Biochemist: The target is a leucine rich protein from Streptococcus sp. DD13, possibly just one domain of it, and the design is a 68-residue minibinder.

Target: MESDLQAVFQEEQALLTSFQETSGTGQFVSYPNLLLWGVTNGASFPLIRRFLKTEILVNDEMSAIVETLWGNEGNMVKTAQDLYLHRNTLQYKLDKFYQRSGLNLKHLDDLALSYLLLLEK

Starting design: SSKLEELIKKVREKVEEYKKKGLPYAAIAAALNFLNDVNQEGFTPEEKEEARKAVFRMIDEVFEELKQ

Predicted complex (target, then binder):
Amino acid sequence: MESDLQAVFQEEQALLTSFQETSGTGQFVSYPNLLLWGVTNGASFPLIRRFLKTEILVNDEMSAIVETLWGNEGNMVKTAQDLYLHRNTLQYKLDKFYQRSGLNLKHLDDLALSYLLLLEK
Amino acid sequence: SSKLEELIKKVREKVEEYKKKGLPYAAIAAALNFLNDVNQEGFTPEEKEEARKAVFRMIDEVFEELKQ
């Protein structure tokens, strides 16, 4: 438990350091944007990457939500319709995903990251 | 509108330039920043939707290149 948290923290610090070396020291970056940068630039953060991919691939429903939401350009109403869900039910599922993953799929940065991770093998 | 179309053309050129330089994060960031700017200006809902579609397409193109 404690060692796992230390390993994740070390990954986060290494990733931030790599970002700053590339983009300039002192550049502000949100956590989802840091991860998006990392994936698109081939940075190594296997524990965080595995954790997030596990949450996205937890079942076919979650994967379908991410894929459909991206395909609908983040449109919640259309996504709920395509998935045969009530709008409030979709919101509830996104809230649960946020609680599990820390990613708010209503924010385009978080959605883009989630979709990119879904596309990885 | 012609104003929005001009802005979309400018950001697409910037995204393409970043893609050619091998800077995918900068390309994605440029597209997302543009959408945020459009959402804060006095564009119509229809114009905001047009910008949103263009931005998602630009980001999809970056993702497709990363897969190659």
């Amino acid at each position: 438990m404690e060692s796992d948290l230390q390993a994740v923290f070390q990954e986060e610090q290494a990733l931030l350091t790599s970002f700053q070396e590339t983009s300039g020291t002192g550049q502000f970056v949100s956590y989802p944007n840091l991860l998006l940068w990392g994936v698109t630039n081939g940075a190594s953060f296997p524990l965080i990457r595995r954790f997030l991919k596990t949450e996205i691939l937890v079942n076919d429903e979650m994967s379908a939500i991410v894929e459909t939401l991206w395909g609908n350009e983040g449109n919640m109403v259309k996504t709920a319709q395509d998935l045969y869900l009530h709008r409030n039910t979709l919101q509830y599922k996104l809230d649960k995903f946020y609680q599990r993953s820390g990613l708010n799929l209503k924010h385009l940065d978080d959605l883009a990251l989630s979709y990119l991770l879904l596309l990885e093998k | 509108s012609s104003k929005l179309e001009e802005l979309i053309k400018k950001v697409r050129e910037k995204v393409e330039e970043y893609k050619k330089k091998g800077l995918p994060y900068a390309a994605i960031a440029a597209a997302l920043n543009f959408l945020n700017d459009v959402n804060q200006e006095g564009f119509t809902p229809e114009e905001k939707e047009e910008a949103r579609k263009a931005v998602f397409r630009m980001i999809d193109e970056v993702f497709e290149e990363l897969k190659q």

How does the design sit?

Structural biologist: Every structure and verdict on binding here is computed, with no experiment behind it. The binder uses its second and third helices. From helix 2, Pro24 rests on the target's Thr40, Tyr25 on Trp37, and Leu32 on Leu108 and Asp109. From helix 3, Phe56, Ile59, Asp60 and Phe63 surround the target's Trp70, with Asp60 hydrogen-bonding to it. The binder's Arg52 bonds to the backbone of target Glu73, and its Leu66 meets Thr40.

Biochemist: The first step swaps in Y25L, L32R and F56Y. What happens?

Structural biologist: Computed binding goes down sharply, and no reliable pose emerges. Binder Tyr25 loses the ring that lies against target Trp37, and a charge replaces the leucine beside target Leu108. Either could hurt, but the swaps cannot be separated here.

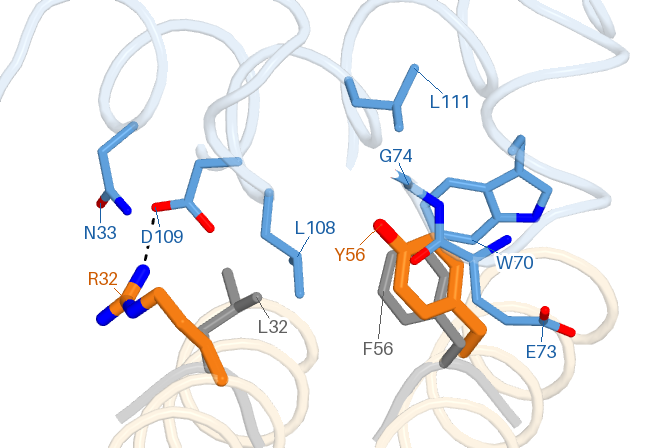
F56Y and L32R near target Trp70, Glu73, Leu108 and Asp109, with old side chains gray, new ones orange and target residues blue. Each close-up shows one of several predicted models, with close polar atoms joined by dashes; the discussion ignores those that don't recur across predictions.

Biochemist: What about F56Y, D60E and F63K?

Structural biologist: The predicted effect is strongly negative, and the binder's placement becomes uncertain. Its Phe63 normally sits among the target's Trp70, Ala112, Tyr115 and Leu116. Burying a lysine there is plausibly costly, and the longer Glu60 might miss the hydrogen bond to Trp70.

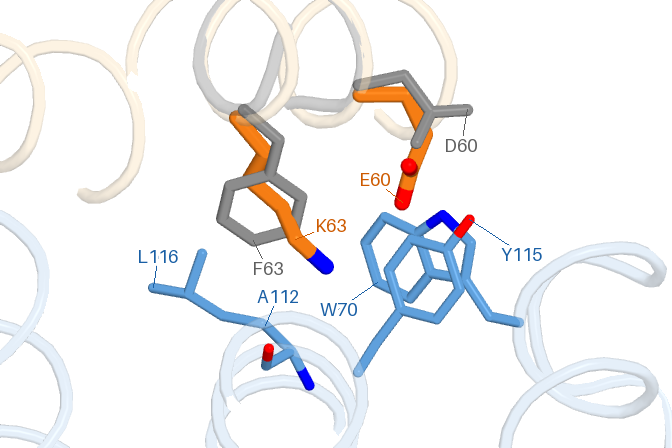
F63K and D60E laid onto the earlier pose, with target Trp70, Ala112, Tyr115 and Leu116.

Biochemist: And D60W with L66A?

Structural biologist: That pair is far inferior by the score, with no dependable docking. Tryptophan replaces the binder's small hydrogen-bonding partner for target Trp70 with a bulky ring, while alanine shortens the side chain touching target Thr40. Crowding or lost packing could be responsible.

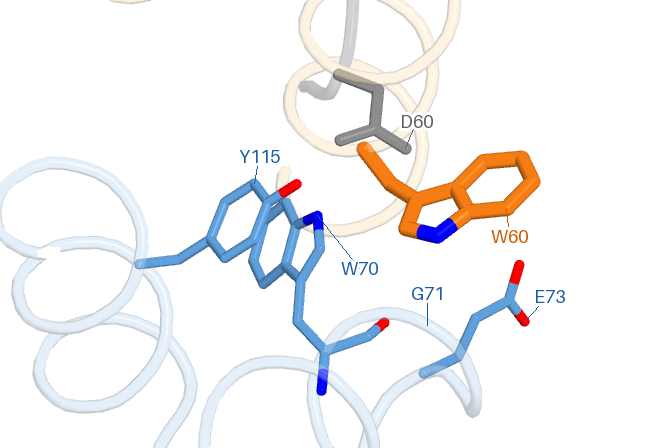
D60W beside target Trp70, Gly71, Glu73 and Tyr115.

Biochemist: How do Y25I, R52H and F63L fare?

Structural biologist: The variant is predicted to bind much more weakly and finds no clear position. It gives up aromatic rings facing the target's Trp37 and Trp70, and histidine may be too short to reach the Glu73 backbone as binder Arg52 does.

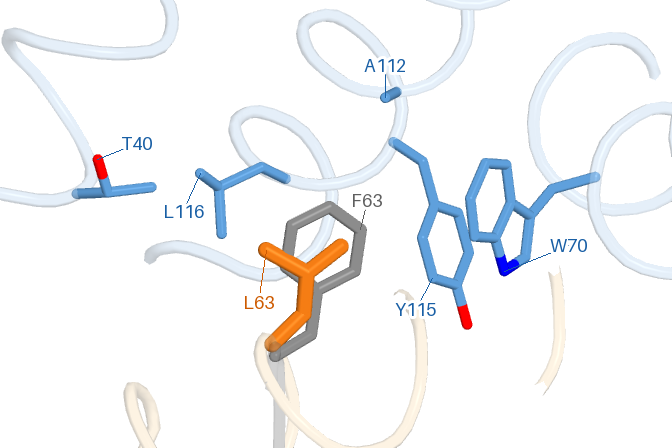
F63L laid onto the earlier pose, with target Trp70, Ala112, Tyr115 and Leu116.

Biochemist: What does F56Y do alongside K67L?

Structural biologist: Computed binding goes up greatly, making this the incumbent, the design that further swaps build on. Binder Tyr56 keeps phenylalanine's contacts with target Trp70, Glu73 and Leu108, adds Leu111, and hydrogen-bonds to the Gly74 backbone, presumably through its hydroxyl. Where Lys67 only grazes target Leu119, leucine nestles against both Leu116 and Leu119, a natural match for that nonpolar surface. Binder Lys53 also comes to rest on Glu73. Either swap may drive the gain, and the earlier losses involving F56Y probably reflect its companions.

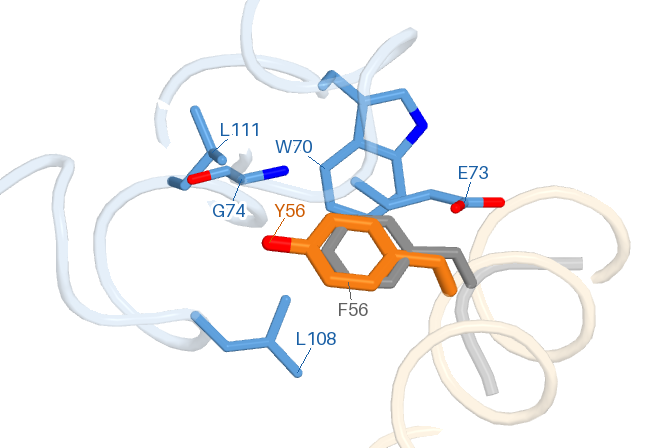
F56Y with target Trp70, Glu73, Gly74, Leu108 and Leu111.

Biochemist: Next come V55I and Y56E.

Structural biologist: They are far inferior to the incumbent by the score, and the pose is unresolved. Binder Val55 only brushes target Leu108, so I suspect Glu56 more: it removes a well-packed ring and brings a negative charge toward target Glu73.

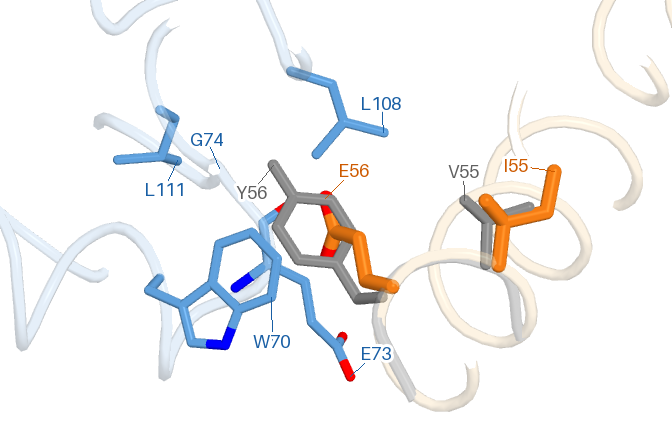
Y56E and V55I laid onto the earlier pose, with target Trp70, Glu73, Gly74 and Leu108.

Biochemist: What follows from E49R, K53R and D60T?

Structural biologist: The predicted effect is positive, and all three carry forward. Binder Glu49 lies near the like-charged target Glu73; arginine removes that likely repulsion without making a lasting contact itself. Arg53 leans on Glu73 as lysine does, but adds a salt bridge. Thr60 preserves the hydrogen bond to target Trp70, and binder Phe63 picks up target Leu36. Better charge matching is a reasonable explanation, though no swap is isolated.

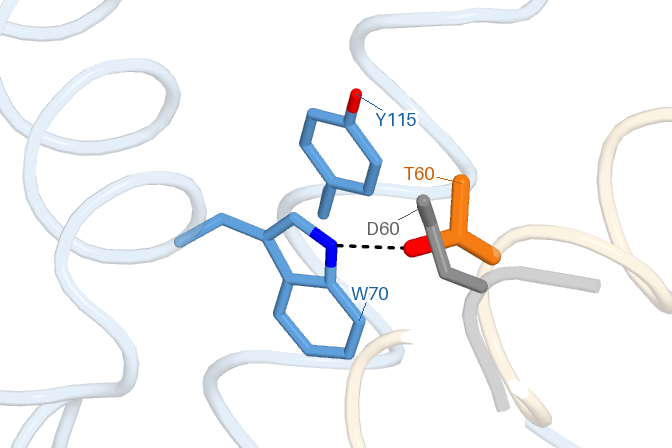
D60T beside target Trp70 and Tyr115.

Biochemist: And L32E together with F63Y?

Structural biologist: Computed binding goes down steeply, leaving no trustworthy pose. Glutamate replaces the binder's nonpolar contact with target Leu108, close to the acidic Asp109. Tyrosine at binder position 63 may push a hydroxyl, with no partner, among the target's Leu36, Ala112 and Leu116.

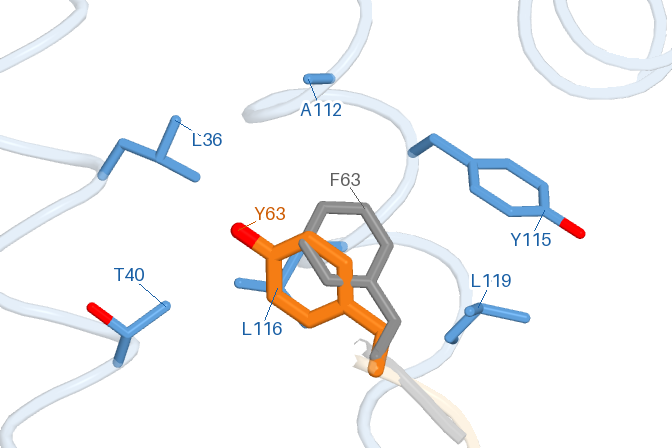
F63Y laid onto the earlier pose, with target Leu36, Ala112, Tyr115 and Leu116.

Biochemist: How about I28F and F63G?

Structural biologist: This design is predicted to bind far more weakly, and it cannot be placed with confidence. Glycine would empty the hollow that binder Phe63 fills and could loosen helix 3. Binder Ile28 merely skims target Leu36 and Thr40, and a larger ring there evidently cannot compensate.

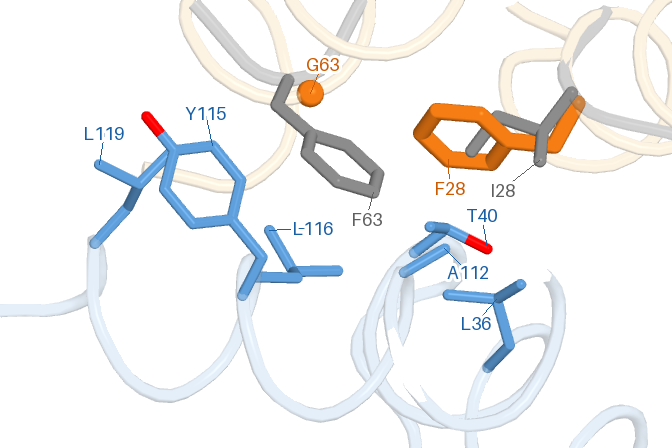
F63G and I28F laid onto the earlier pose, with target Leu36, Thr40, Tyr115 and Leu116.

Biochemist: Suppose the step is R53K, Y56L and L66T.

Structural biologist: Then the predicted effect is heavily negative, again without a settled pose. Leucine has neither the ring nor the hydroxyl that binder Tyr56 offers the target's Trp70 and Gly74. The salt bridge to target Glu73 and the packing on Thr40 are also at risk.

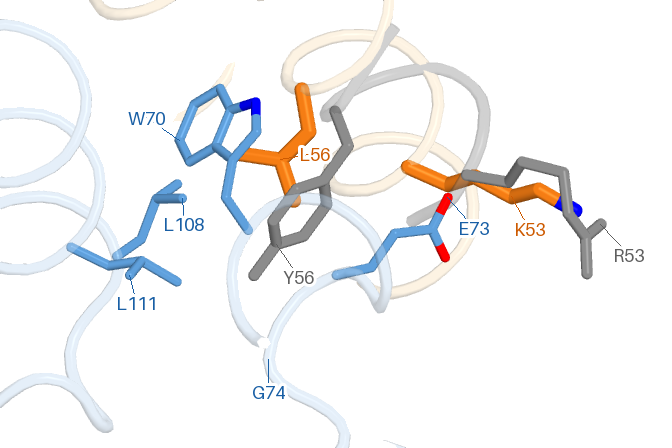
Y56L and R53K laid onto the earlier pose, with target Trp70, Glu73, Gly74 and Leu111.

Biochemist: Where do L32H and L67M leave things?

Structural biologist: Computed binding goes down, so the incumbent stays. Binder His32 keeps target Leu108 and gains a hydrogen bond to Asp109, while Met67 trades target Leu116 for Glu120 and retains Leu119. Elsewhere, the binder loses Arg53's salt bridge, Tyr56's bond to Gly74 and Phe63's contact with Leu36. The new bond apparently does not repay those losses.

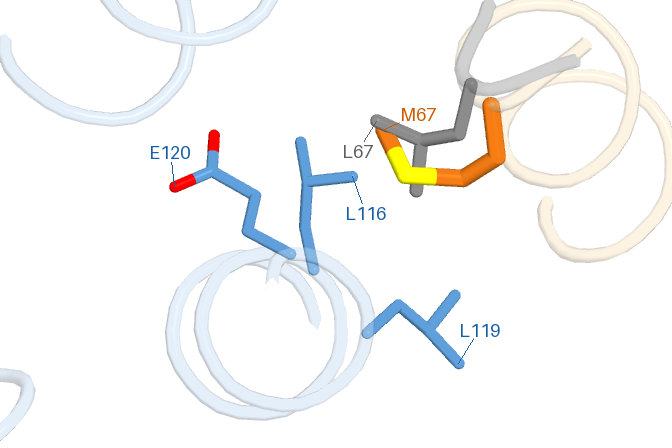
L67M with target Leu116, Leu119 and Glu120.

Biochemist: What of Y25F with F63V?

Structural biologist: By the score it is much inferior. Binder Phe25 holds tyrosine's contacts with target Leu36 and Trp37 and adds Asn33. Val63, however, reaches only target Tyr115 and Leu116, letting go of Leu36, Ala112 and Leu119. The underfilled hollow is the likelier cause.

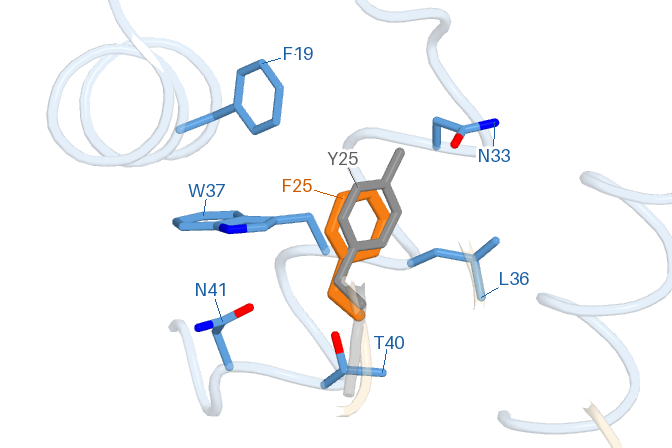
Y25F with target Phe19, Asn33, Leu36 and Trp37.

Biochemist: And A29M plus I59L?

Structural biologist: That design is predicted to bind more tightly and becomes the incumbent. Binder Ala29 has no regular partner, whereas the longer methionine reaches target Asn33. Leu59 keeps isoleucine's contact with target Trp70 and adds Leu108, perhaps because it branches farther from the backbone. Binder Leu66 gains target Leu116, although Phe63 releases Leu36. The pair seems to fill out the interface.

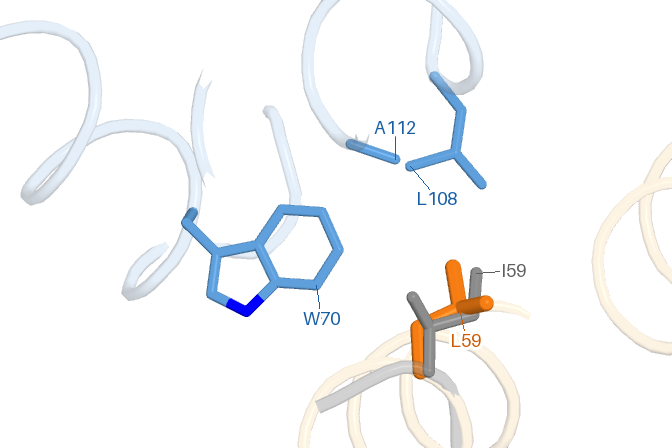
I59L with target Trp70, Leu108 and Ala112.

Biochemist: What happens with Y25F and N36S?

Structural biologist: The predicted effect is neutral, and the incumbent stands. Binder Tyr25 now touches target Phe19, Leu36 and Trp37; phenylalanine drops only Phe19. Binder position 36 has no steady partner either way. The hydroxyl looks dispensable, which supports blaming F63V for the earlier loss.

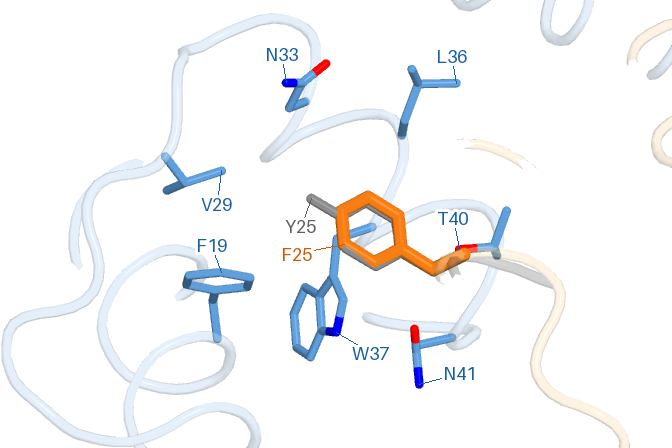
Y25F with target Phe19, Leu36, Trp37 and Thr40.

Biochemist: How do E13Q, P45G and E61D compare?

Structural biologist: They are about level by the score and are not kept. None of these binder positions, in helices 1 and 3, engages the target consistently before or after.

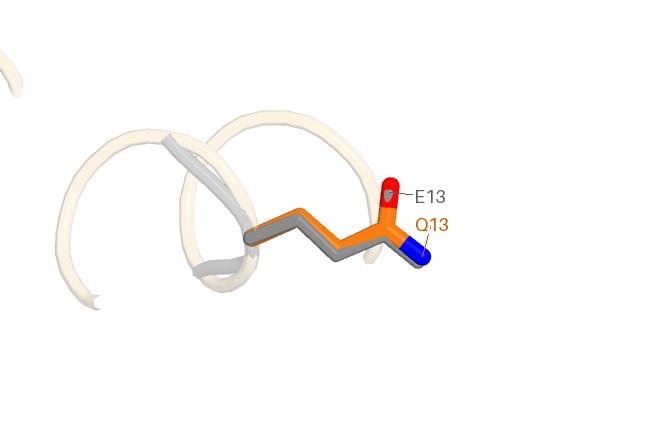
E13Q, with no target residue close enough to draw.

Biochemist: And K9A, K20R and Y25F?

Structural biologist: Computed binding is essentially unchanged, so nothing carries forward. The helix 1 swaps make no lasting contact, and binder Phe25 again keeps target Leu36 and Trp37 without Phe19.

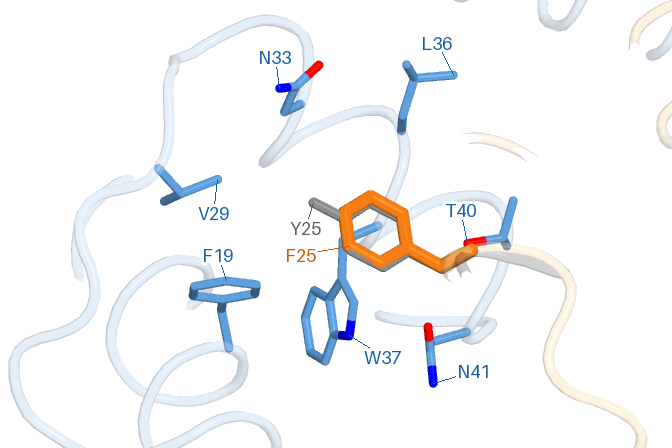
Y25F near target Phe19, Asn33, Leu36 and Trp37.

Biochemist: What about L7K with Y25F?

Structural biologist: It is predicted to bind about as tightly as the incumbent, which stays. Binder position 7, in helix 1, does not engage the target as leucine or lysine, and Phe25 still covers target Leu36 and Trp37.

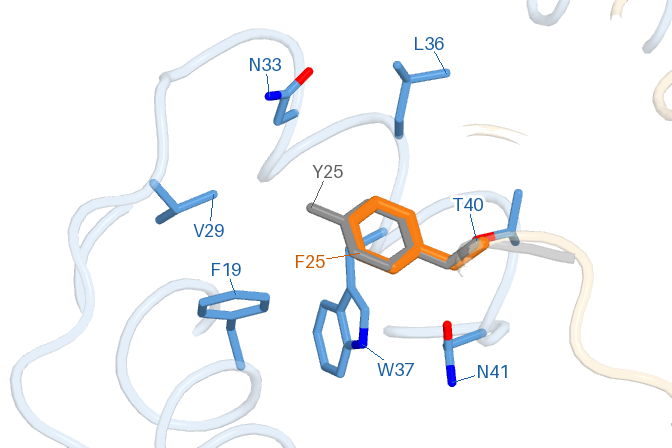
Y25F alongside target Phe19, Val29, Leu36 and Trp37.

Biochemist: And Y25F, I28T and E64K?

Structural biologist: The predicted effect is negative. Binder Phe25 retains all of tyrosine's partners, and Thr28, like isoleucine, only glances off target Leu36 and Thr40. Lys64 newly brushes target Tyr115 and Leu119, while binder Phe63 loses Trp70 and Tyr115, and Leu66 loses Leu116. Since Y25F is tolerated in other steps, I28T or E64K probably disturbs that packing.

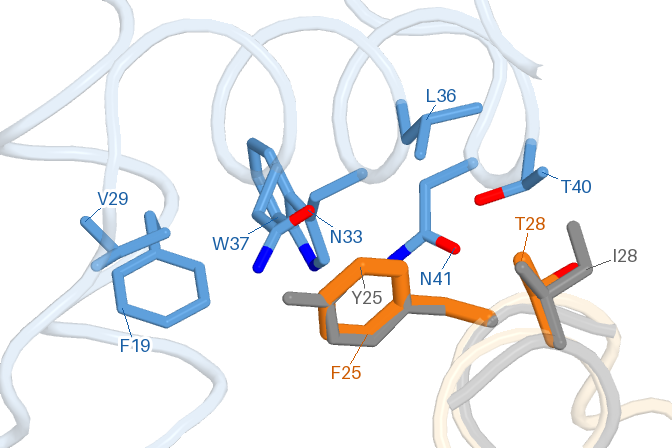
Y25F and I28T with target Phe19, Leu36, Trp37 and Thr40.

Biochemist: Which design comes out best overall?

Structural biologist: The one carrying A29M, E49R, K53R, F56Y, I59L, D60T and K67L. It is predicted to bind far more tightly than the start, with a confidently modelled interface.

Final design: SSKLEELIKKVREKVEEYKKKGLPYAAIMAALNFLNDVNQEGFTPEEKREARRAVYRMLTEVFEELLQ

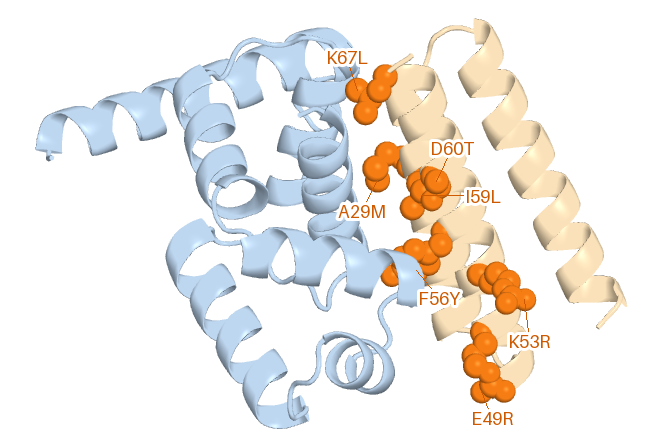
The final complex, with the target pale blue, the binder pale orange and side chains that differ from the start as orange spheres.

Biochemist: So what does this target want from a binder?

Structural biologist: The predictions favor a nonpolar face centred on helix 3. Binder Phe63 fills the hollow by target Trp70, Ala112, Tyr115 and Leu116; every variant replacing it scores far lower, though each has other swaps too. Binder Tyr56 supplies both a ring for Trp70 and a hydrogen bond to the Gly74 backbone. Leucines at binder positions 32, 59, 66 and 67 suit the target's Leu108, Leu116 and Leu119. Position 25 does well with tyrosine or phenylalanine against target Trp37, and methionine at 29 extends the contact to Asn33.

Among polar groups, the predictions favor binder arginines at 52 and 53 for target Glu73, and a small hydrogen-bonding residue at 60 for Trp70. They argue against acids near Glu73, charges at binder positions 32, 56 and 63, bulk at 60, and losing the rings at 25, 56 and 63.